# Fitting a helical minibinder to an Rrf2 family regulator

Our target is an Rrf2 family transcriptional regulator: MMDTRFSSALQIIMTVAVNERNKARSTSDTLAAKLDAKPSLVRKLVAPLMQQNILTSSEGYQGGYRLGRPAEKIYLSEIYLAVTPGKKIWATREDIPAECFISSNINEWSTKLSKEAEQALLVLLGEKSVEDAISELATIDAEKCPQARTLAS

And here is our starting binder, 68 residues long: SAEEDKGMTPEQLREKRALYEEYRKKINKLALQAGATDDPEEKQRLFQQMQELHEEHDRKVREIRDRN

Backbone model:
Amino acid sequence: MMDTRFSSALQIIMTVAVNERNKARSTSDTLAAKLDAKPSLVRKLVAPLMQQNILTSSEGYQGGYRLGRPAEKIYLSEIYLAVTPGKKIWATREDIPAECFISSNINEWSTKLSKEAEQALLVLLGEKSVEDAISELATIDAEKCPQARTLAS
Amino acid sequence: SAEEDKGMTPEQLREKRALYEEYRKKINKLALQAGATDDPEEKQRLFQQMQELHEEHDRKVREIRDRN
């Protein structure tokens, strides 16, 4: 039911970024394993990301994925736009009988509201780069597992 | 990135940071426009403009780095 394209793309991109820093390879198979998903899903999400130069590949399917730009120059708003084309934040109902001022106009009004909500979402996402997201994840992880960093043996 | 910063003076780094902030605002203004339109051709044109801004920013950063 939920559309997971954006969250899956975020995980793919951040995994590629971290793998690149660790000199590890990112392939459709290794990314799919991290997501517990099929490699075909990974390739489907990667295609629009490559079109927007968010990711790049040396040798297509068999090559490794890399960031197309440094993580600090990839904004979350760009990722959202690339992987959720035509998505509305909520659906309108079809076939509503035009009986009163509400039922006659609710779909137009709701569509305008949905566009305003998406603009607010894009403002929020545009404030964060992939670098910011990775840093925030590292902070969250450190707060959850402080003993792992001290080797409380 | 640390690679871009290599060999820059504090003054060059300040200039780069100002350039980055302007670039970020421009990219995100285009992203808002791309999200606002239902016309696929206009959306593609806006994505192309964003790509050109990414490339222009890289050129401007290199020009800062290459100055005496």

Let's walk across the site. At one end, the target offers a charged loop with Arg69, Glu72 and Lys73, followed by Tyr75. In the middle lie Glu78 and Leu81, with Gln52 nearby, and along one side runs a helix carrying Gln119, Leu122, Val123 and Gly126. The binder lays two helices over this surface.

All the structures are models, and every effect on binding comes from a calculation on the interface, with no experiment behind it. Each mutant is made from the best design so far, which I call the current lead, and is compared with it. Edits are always in the binder.

## The two helices and the surface around the target's Tyr75

We begin with asparagine 28 to leucine in the first helix and glutamine 51 to asparagine in the second. Asn28 hydrogen-bonds to the backbone of the target's Gly126, while Gln51 grazes its Gln52 and Asn53. The predicted effect is strongly negative. Asn51 settles against the target's Gln52, but Leu28 makes only glancing contact, and the binder's Met50 leaves the target's Glu78. Trading a hydrogen bond for so little packing may be part of the cost.

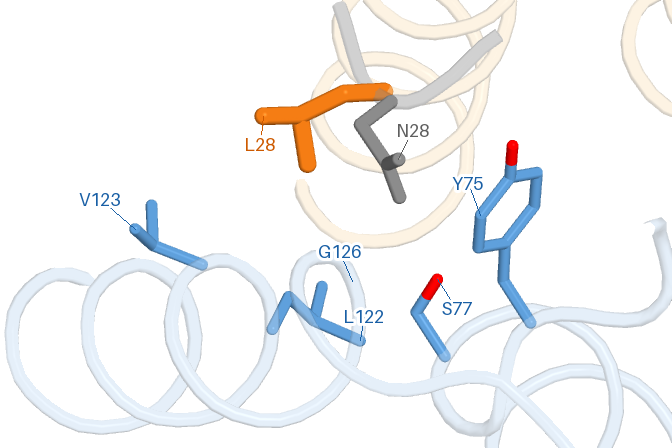
Asparagine 28 to leucine, with the old side chain in gray, the new one in orange, and target residues including Leu122, Val123 and Gly126 in blue. Dashes in these pictures mark polar contacts in a single prediction; the text follows the consensus of the predictions, so the two can differ.

The next mutant repeats both edits and adds arginine 24 to methionine and histidine 54 to glutamine. Arg24 lies against the target's Tyr75, and His54 hydrogen-bonds to its Arg69 and Glu78. This comes out far behind in the prediction. The binder cannot be placed reliably, so we have no new contacts to interpret.

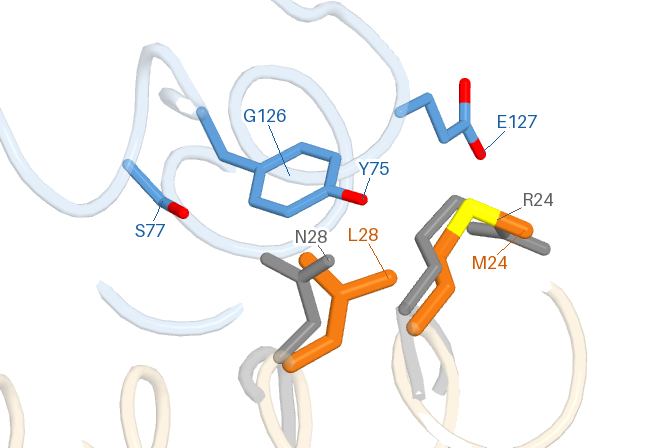
Asparagine 28 to leucine and arginine 24 to methionine, overlaid on the lead's pose near the target's Tyr75 and Gly126.

Now take serine 1 to arginine, arginine 24 to glutamate, aspartate 38 to serine and glutamine 51 to methionine. On the target, the old residues meet Glu72, Tyr75, Lys115 and, faintly, Gln52, respectively. The predicted effect is large and negative. Glu24 still rests on Tyr75, but the salt bridge to Lys115 goes, as does the one from the binder's Glu4 to the target's Lys73. The binder's Tyr20 also loses its hydrogen bonds, so the damage seems spread across the polar contacts.

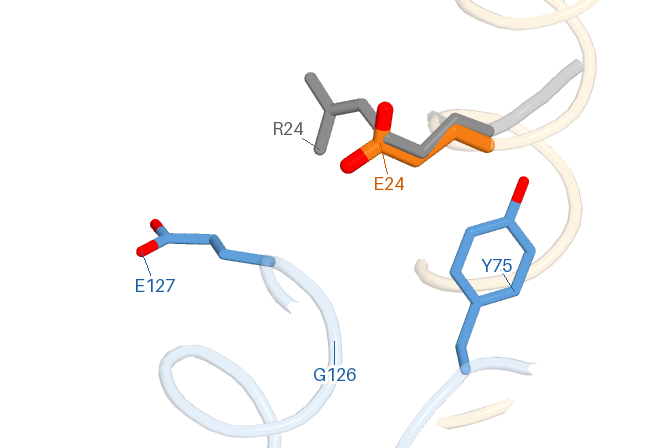
Arginine 24 to glutamate, beside the target's Tyr75, Gly126 and Glu127.

What about tyrosine 23 to aspartate with arginine 24 to tyrosine? Both original side chains press against the target's Tyr75. In the prediction, this mutant falls far behind, with no dependable binding geometry. A short, charged aspartate is plausibly poor cover for an aromatic ring, though we cannot separate the edits.

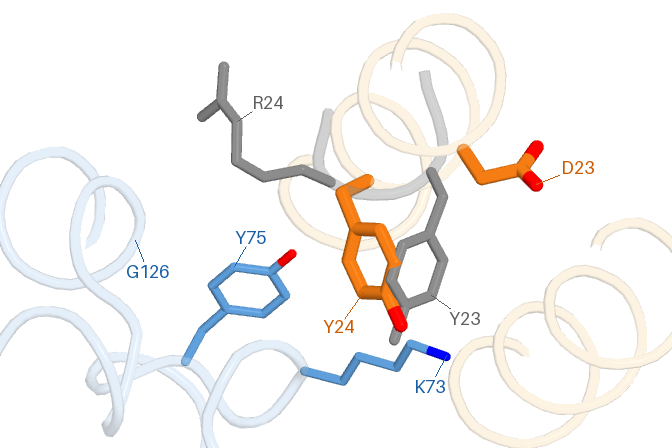
Tyrosine 23 to aspartate and arginine 24 to tyrosine, overlaid on the lead's pose by the target's Lys73 and Tyr75.

## The target's Leu81 and Leu122 patch

Here we change alanine 31 to proline, glycine 35 to tyrosine, aspartate 38 to threonine and phenylalanine 47 to leucine. Ala31 and Gly35 sit lightly against the target's Leu81 and Leu122, Asp38 pairs with its Lys115, and Phe47 covers its Gln52 and Leu81. The predicted effect is sharply negative, and the binder's placement becomes uncertain. Proline tends to break helices, and tyrosine may not fit where glycine sits; either could contribute.

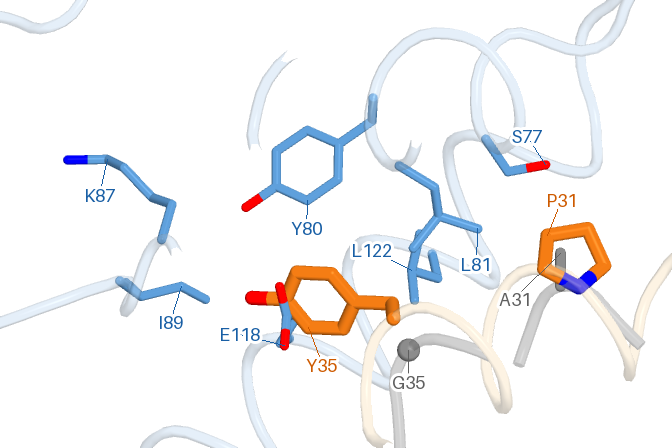
Alanine 31 to proline and glycine 35 to tyrosine, superimposed on the lead's pose near the target's Leu81, Glu118 and Leu122.

Next come tyrosine 20 to arginine, leucine 32 to glutamine, alanine 36 to glutamate and histidine 54 to asparagine. Tyr20 hydrogen-bonds to the target's Glu72 and Tyr75, and His54 to its Arg69 and Glu78. Leu32 nestles among the target's Gln119, Leu122 and Val123, with Ala36 just reaching Gln119. The mutant comes out a long way behind in the prediction. No trustworthy complex emerges, but a polar glutamine probably suits that greasy patch less well than leucine.

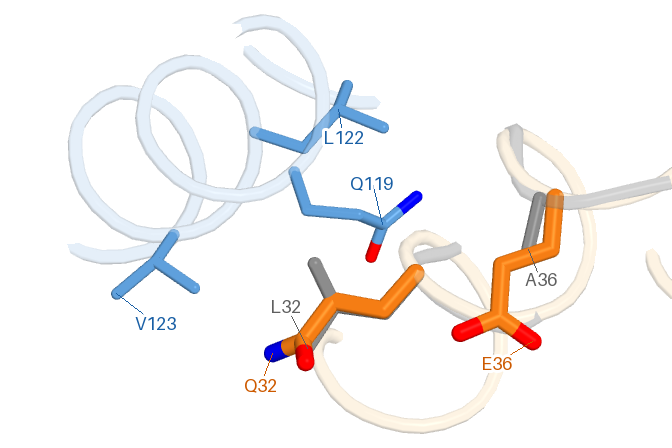
Leucine 32 to glutamine and alanine 36 to glutamate, with the target's Gln119, Leu122 and Val123.

## The target's charged loop and its neighbors

Consider alanine 34 to isoleucine with histidine 54 to phenylalanine. Ala34, in the first helix, hardly reaches the target's Leu81, while His54 bridges its Arg69 and Glu78. The predicted effect is positive, and both edits pass into the current lead.

Ile34 now packs against Leu81, and Phe54 lies among the target's Arg69, Lys73, Tyr75 and Glu78. Elsewhere, the binder's Tyr20 gains packing on the target's Glu72 but loses its bond to Tyr75, and the binder's Met50 loosens from Glu78. Added nonpolar contact seems to outweigh the lost hydrogen bonds. Remember that charged side chains have hydrocarbon stems on which a ring can rest.

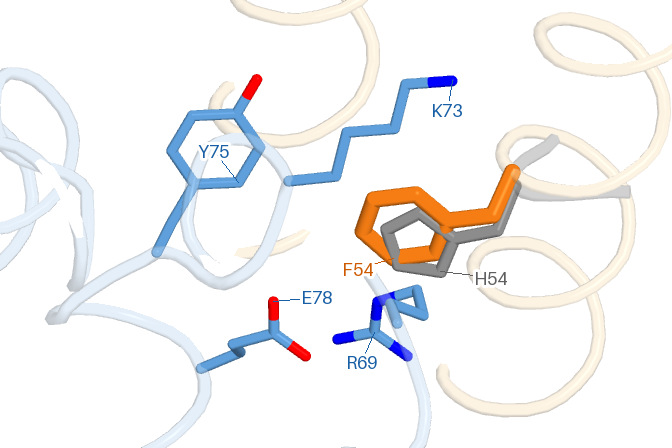
Histidine 54 to phenylalanine, among the target's Arg69, Lys73, Tyr75 and Glu78.

From this lead, we try glutamate 4 to tyrosine in the opening loop and histidine 57 to glutamine in the second helix. Both old residues meet the target's Lys73, Glu4 by now only faintly. The mutant comes out behind in the prediction. Tyr4 finds no lasting partner, Gln57 only brushes Lys73, and the binder's Tyr20 gains contact with that lysine while losing its bond to the target's Glu72 backbone. The histidine ring may offer Lys73 a better surface than glutamine does.

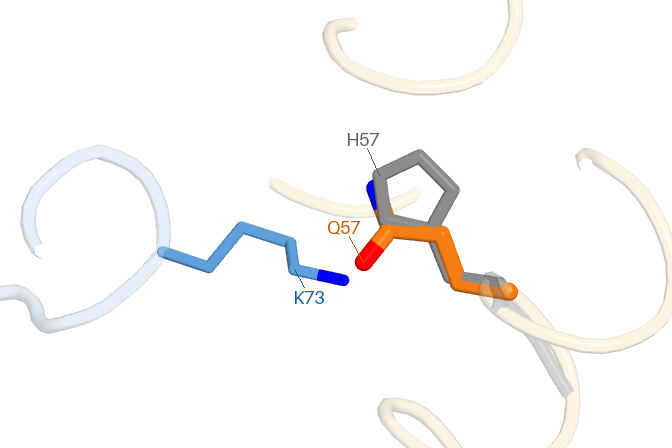
Histidine 57 to glutamine, next to the target's Lys73.

Now we pair asparagine 28 to glutamine with phenylalanine 54 to histidine. In the current lead, Asn28 hydrogen-bonds to the target's Ser77 and Gly126, and Phe54 lies against the charged loop. Here the predicted effect is negative. His54 recovers its original hydrogen bonds, and Gln28 bonds instead to the backbone of the target's Leu122 and Val123. That fits a preference for phenylalanine's broader packing, although the edit at 28 may share the blame.

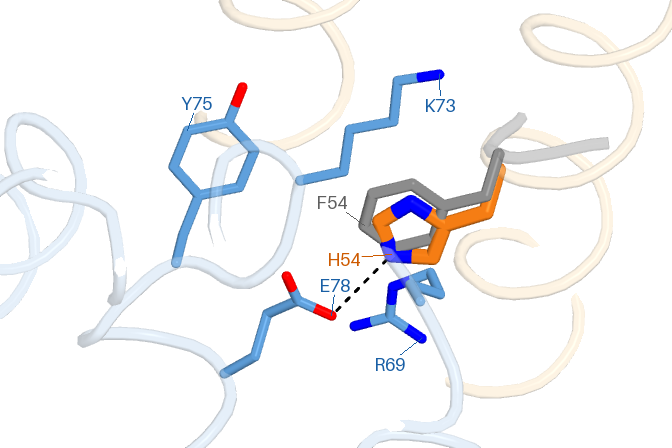
Phenylalanine 54 to histidine, with the target's Arg69, Lys73, Tyr75 and Glu78.

## Where the first helix crosses the target's helices

This mutant combines serine 1 to asparagine, arginine 24 to tyrosine, alanine 31 to glutamine and lysine 43 to serine. Ser1 bonds to the target's Glu72 and Arg24 leans on its Tyr75, while Ala31 skims its Ser77, Leu81 and Leu122, and Lys43 its Gly86. The prediction puts the mutant far behind. Gln31 hydrogen-bonds to Ser77 and Leu122, and Tyr24 to the target's Gly126, but the whole binder shifts, pulling its Tyr20 off Glu72 and its Ile27 off Tyr75. Extra bulk at 31 may force the move, so attractive new contacts need not mean a better fit.

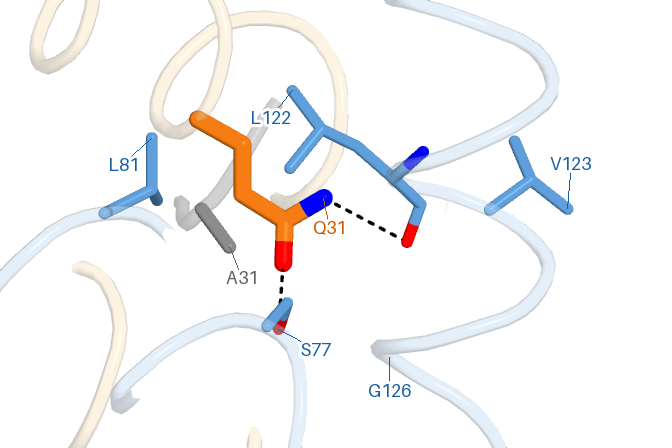
Alanine 31 to glutamine, near the target's Ser77, Leu81 and Leu122.

Then we have serine 1 to threonine, isoleucine 27 to methionine, glycine 35 to arginine and phenylalanine 54 to isoleucine. Ser1 and Phe54 touch the target's charged loop, Ile27 meets its Tyr75, and Gly35 lies close to its Leu81 and Leu122. The predicted effect is heavily negative, with no clear docking arrangement. Arginine, like tyrosine earlier, may be too large for position 35.

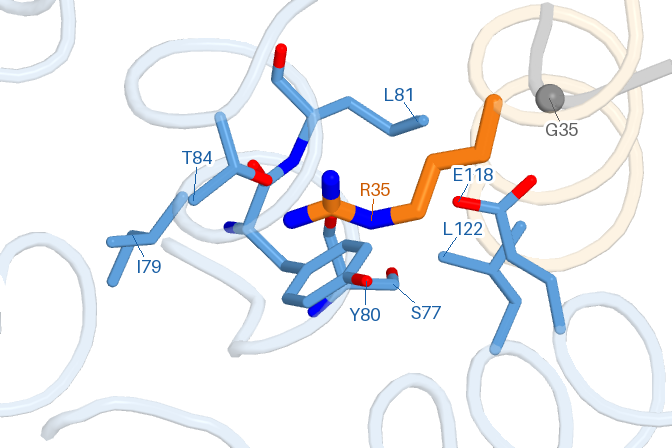
Glycine 35 to arginine, overlaid on the lead's pose near the target's Leu81, Glu118 and Leu122.

## Across the faces of both helices

Suppose we change phenylalanine 47 to asparagine and phenylalanine 54 to aspartate. The first ring covers the target's Gln52 and Leu81, the second its charged loop and Glu78. This mutant lands far behind in the prediction, and its position on the target is unresolved. Small polar groups presumably cannot replace the rings' packing, and aspartate could also repel Glu78.

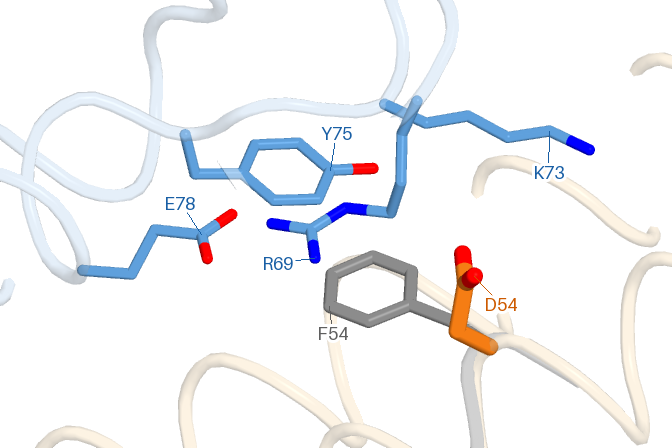
Phenylalanine 54 to aspartate, set onto the lead's pose among the target's Arg69, Lys73, Tyr75 and Glu78.

Next is arginine 24 to glycine with aspartate 58 to alanine. Arg24 rests on the target's Tyr75, and Asp58 forms a salt bridge with its Lys73. We get a large negative predicted effect and no reliable structure of the complex. Both side-chain contacts are presumably gone, and glycine may also loosen the first helix.

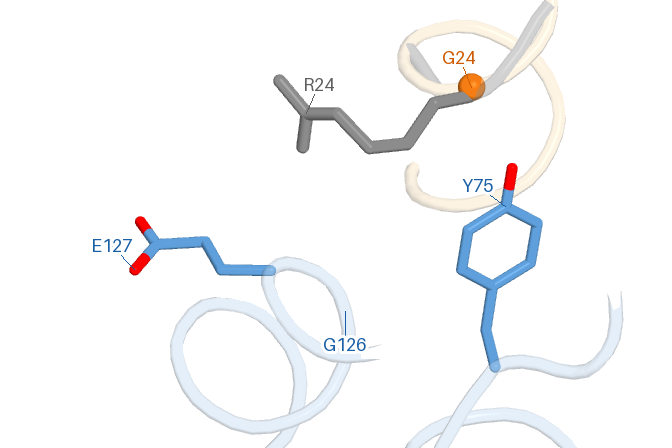
Arginine 24 to glycine, superimposed on the lead's pose beside the target's Tyr75, Gly126 and Glu127.

How about leucine 32 to threonine with glutamine 51 to arginine? Leu32 sits against the target's Gln119, Leu122 and Val123, and in this lead Gln51 hydrogen-bonds to the backbone of its Gln52. The mutant trails far behind in the prediction. Without a credible placement, I can only suggest that threonine covers the patch poorly, or that Arg51 comes too near the target's positive Arg69.

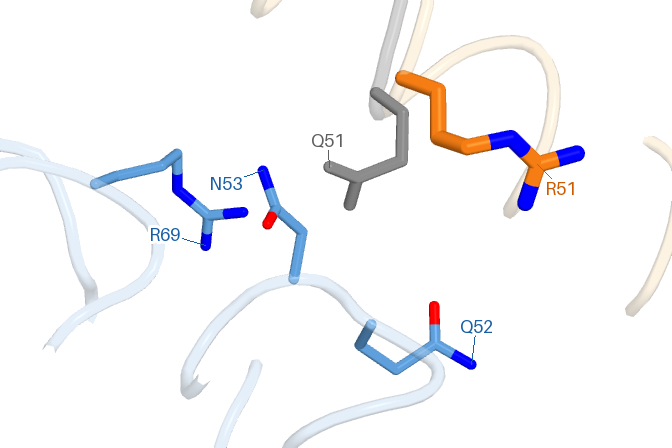
Glutamine 51 to arginine, overlaid on the lead's pose by the target's Gln52, Asn53 and Arg69.

Another mutant takes leucine 32 to glutamate and phenylalanine 54 to tryptophan, editing the residues that cover the target's Leu122 patch and charged loop. The predicted effect is strongly negative, and the model settles on no convincing complex. Charge on a nonpolar patch is a likely cost, so we cannot judge tryptophan by itself.

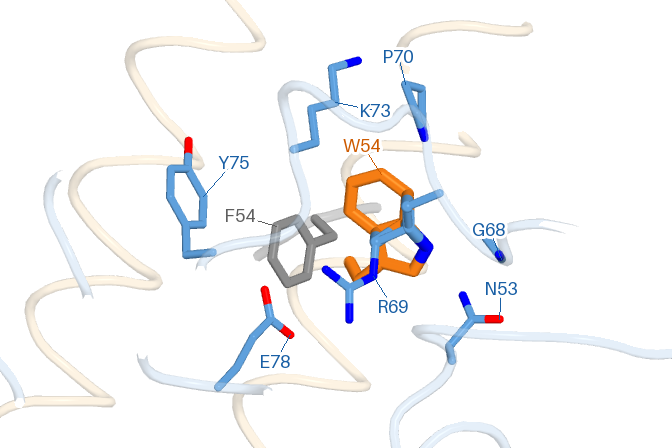
Phenylalanine 54 to tryptophan, with target residues including Arg69, Pro70, Lys73 and Tyr75.

Now take tyrosine 20 to leucine, isoleucine 27 to valine, lysine 43 to arginine and methionine 50 to isoleucine. Tyr20 bonds to and rests on the target's Glu72, and Ile27 meets its Tyr75, while Lys43 and Met50 only graze its Gly86 and Glu78, respectively. This mutant comes out ahead in the prediction and becomes the current lead, with all four edits kept.

Leu20 lies against the target's Lys73, Val27 touches its Tyr75 and Glu78, and Ile50 also meets Glu78. Arg43 hydrogen-bonds to the target's Leu81 backbone and leans on its Pro85. The binder's Tyr23 gains contacts with Lys73 and Tyr75, although its Phe54 leaves Tyr75 and Glu78 and its Asn28 loses the target's Ser77. Redistributed packing and arginine's longer reach may explain the gain, but no single edit can claim it.

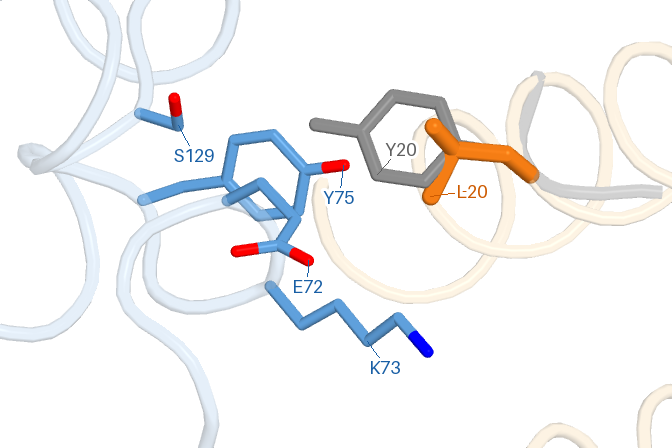
Tyrosine 20 to leucine, near the target's Glu72, Lys73 and Tyr75.

## The interface as a whole

That lead is our best design, far ahead of the start in the prediction, and it carries Leu20, Val27, Ile34, Arg43, Ile50 and Phe54 as its new residues.

Here is its sequence: SAEEDKGMTPEQLREKRALLEEYRKKVNKLALQIGATDDPEERQRLFQQIQELFEEHDRKVREIRDRN

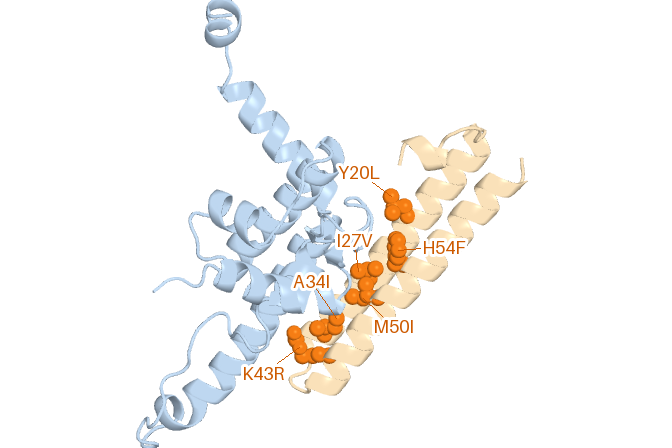
The final complex, with the target in pale blue, the binder in pale orange, and side chains that differ from the start as orange spheres.

So what does this target want? The predictions favor hydrocarbon and ring surfaces even against its charged loop: the binder's Leu20, Tyr23, Phe54 and His57 gather around the target's Lys73, with the tyrosine and histidine adding hydrogen bonds. The target's Tyr75 is covered by the binder's Tyr23, long Arg24 and branched Val27, and its Glu78 by Val27 and Ile50.

They also favor hydrophobic side chains at binder positions 34 and 47, over the target's Leu81, and leucine at 32, against its Leu122 and Val123. Polar groups finish the edge, where the binder's Arg43 reaches the Leu81 backbone and its Gln44 and Gln51 hydrogen-bond to the target's stretch from Gln51 to Asn53.

The cautions are less certain, because every mutant carries several edits. Still, the predictions favor keeping binder positions 31 and 35 small, avoiding new proline or glycine in the helices, and not swapping the packing residues at 23, 32, 47 and 54 for small polar or acidic ones.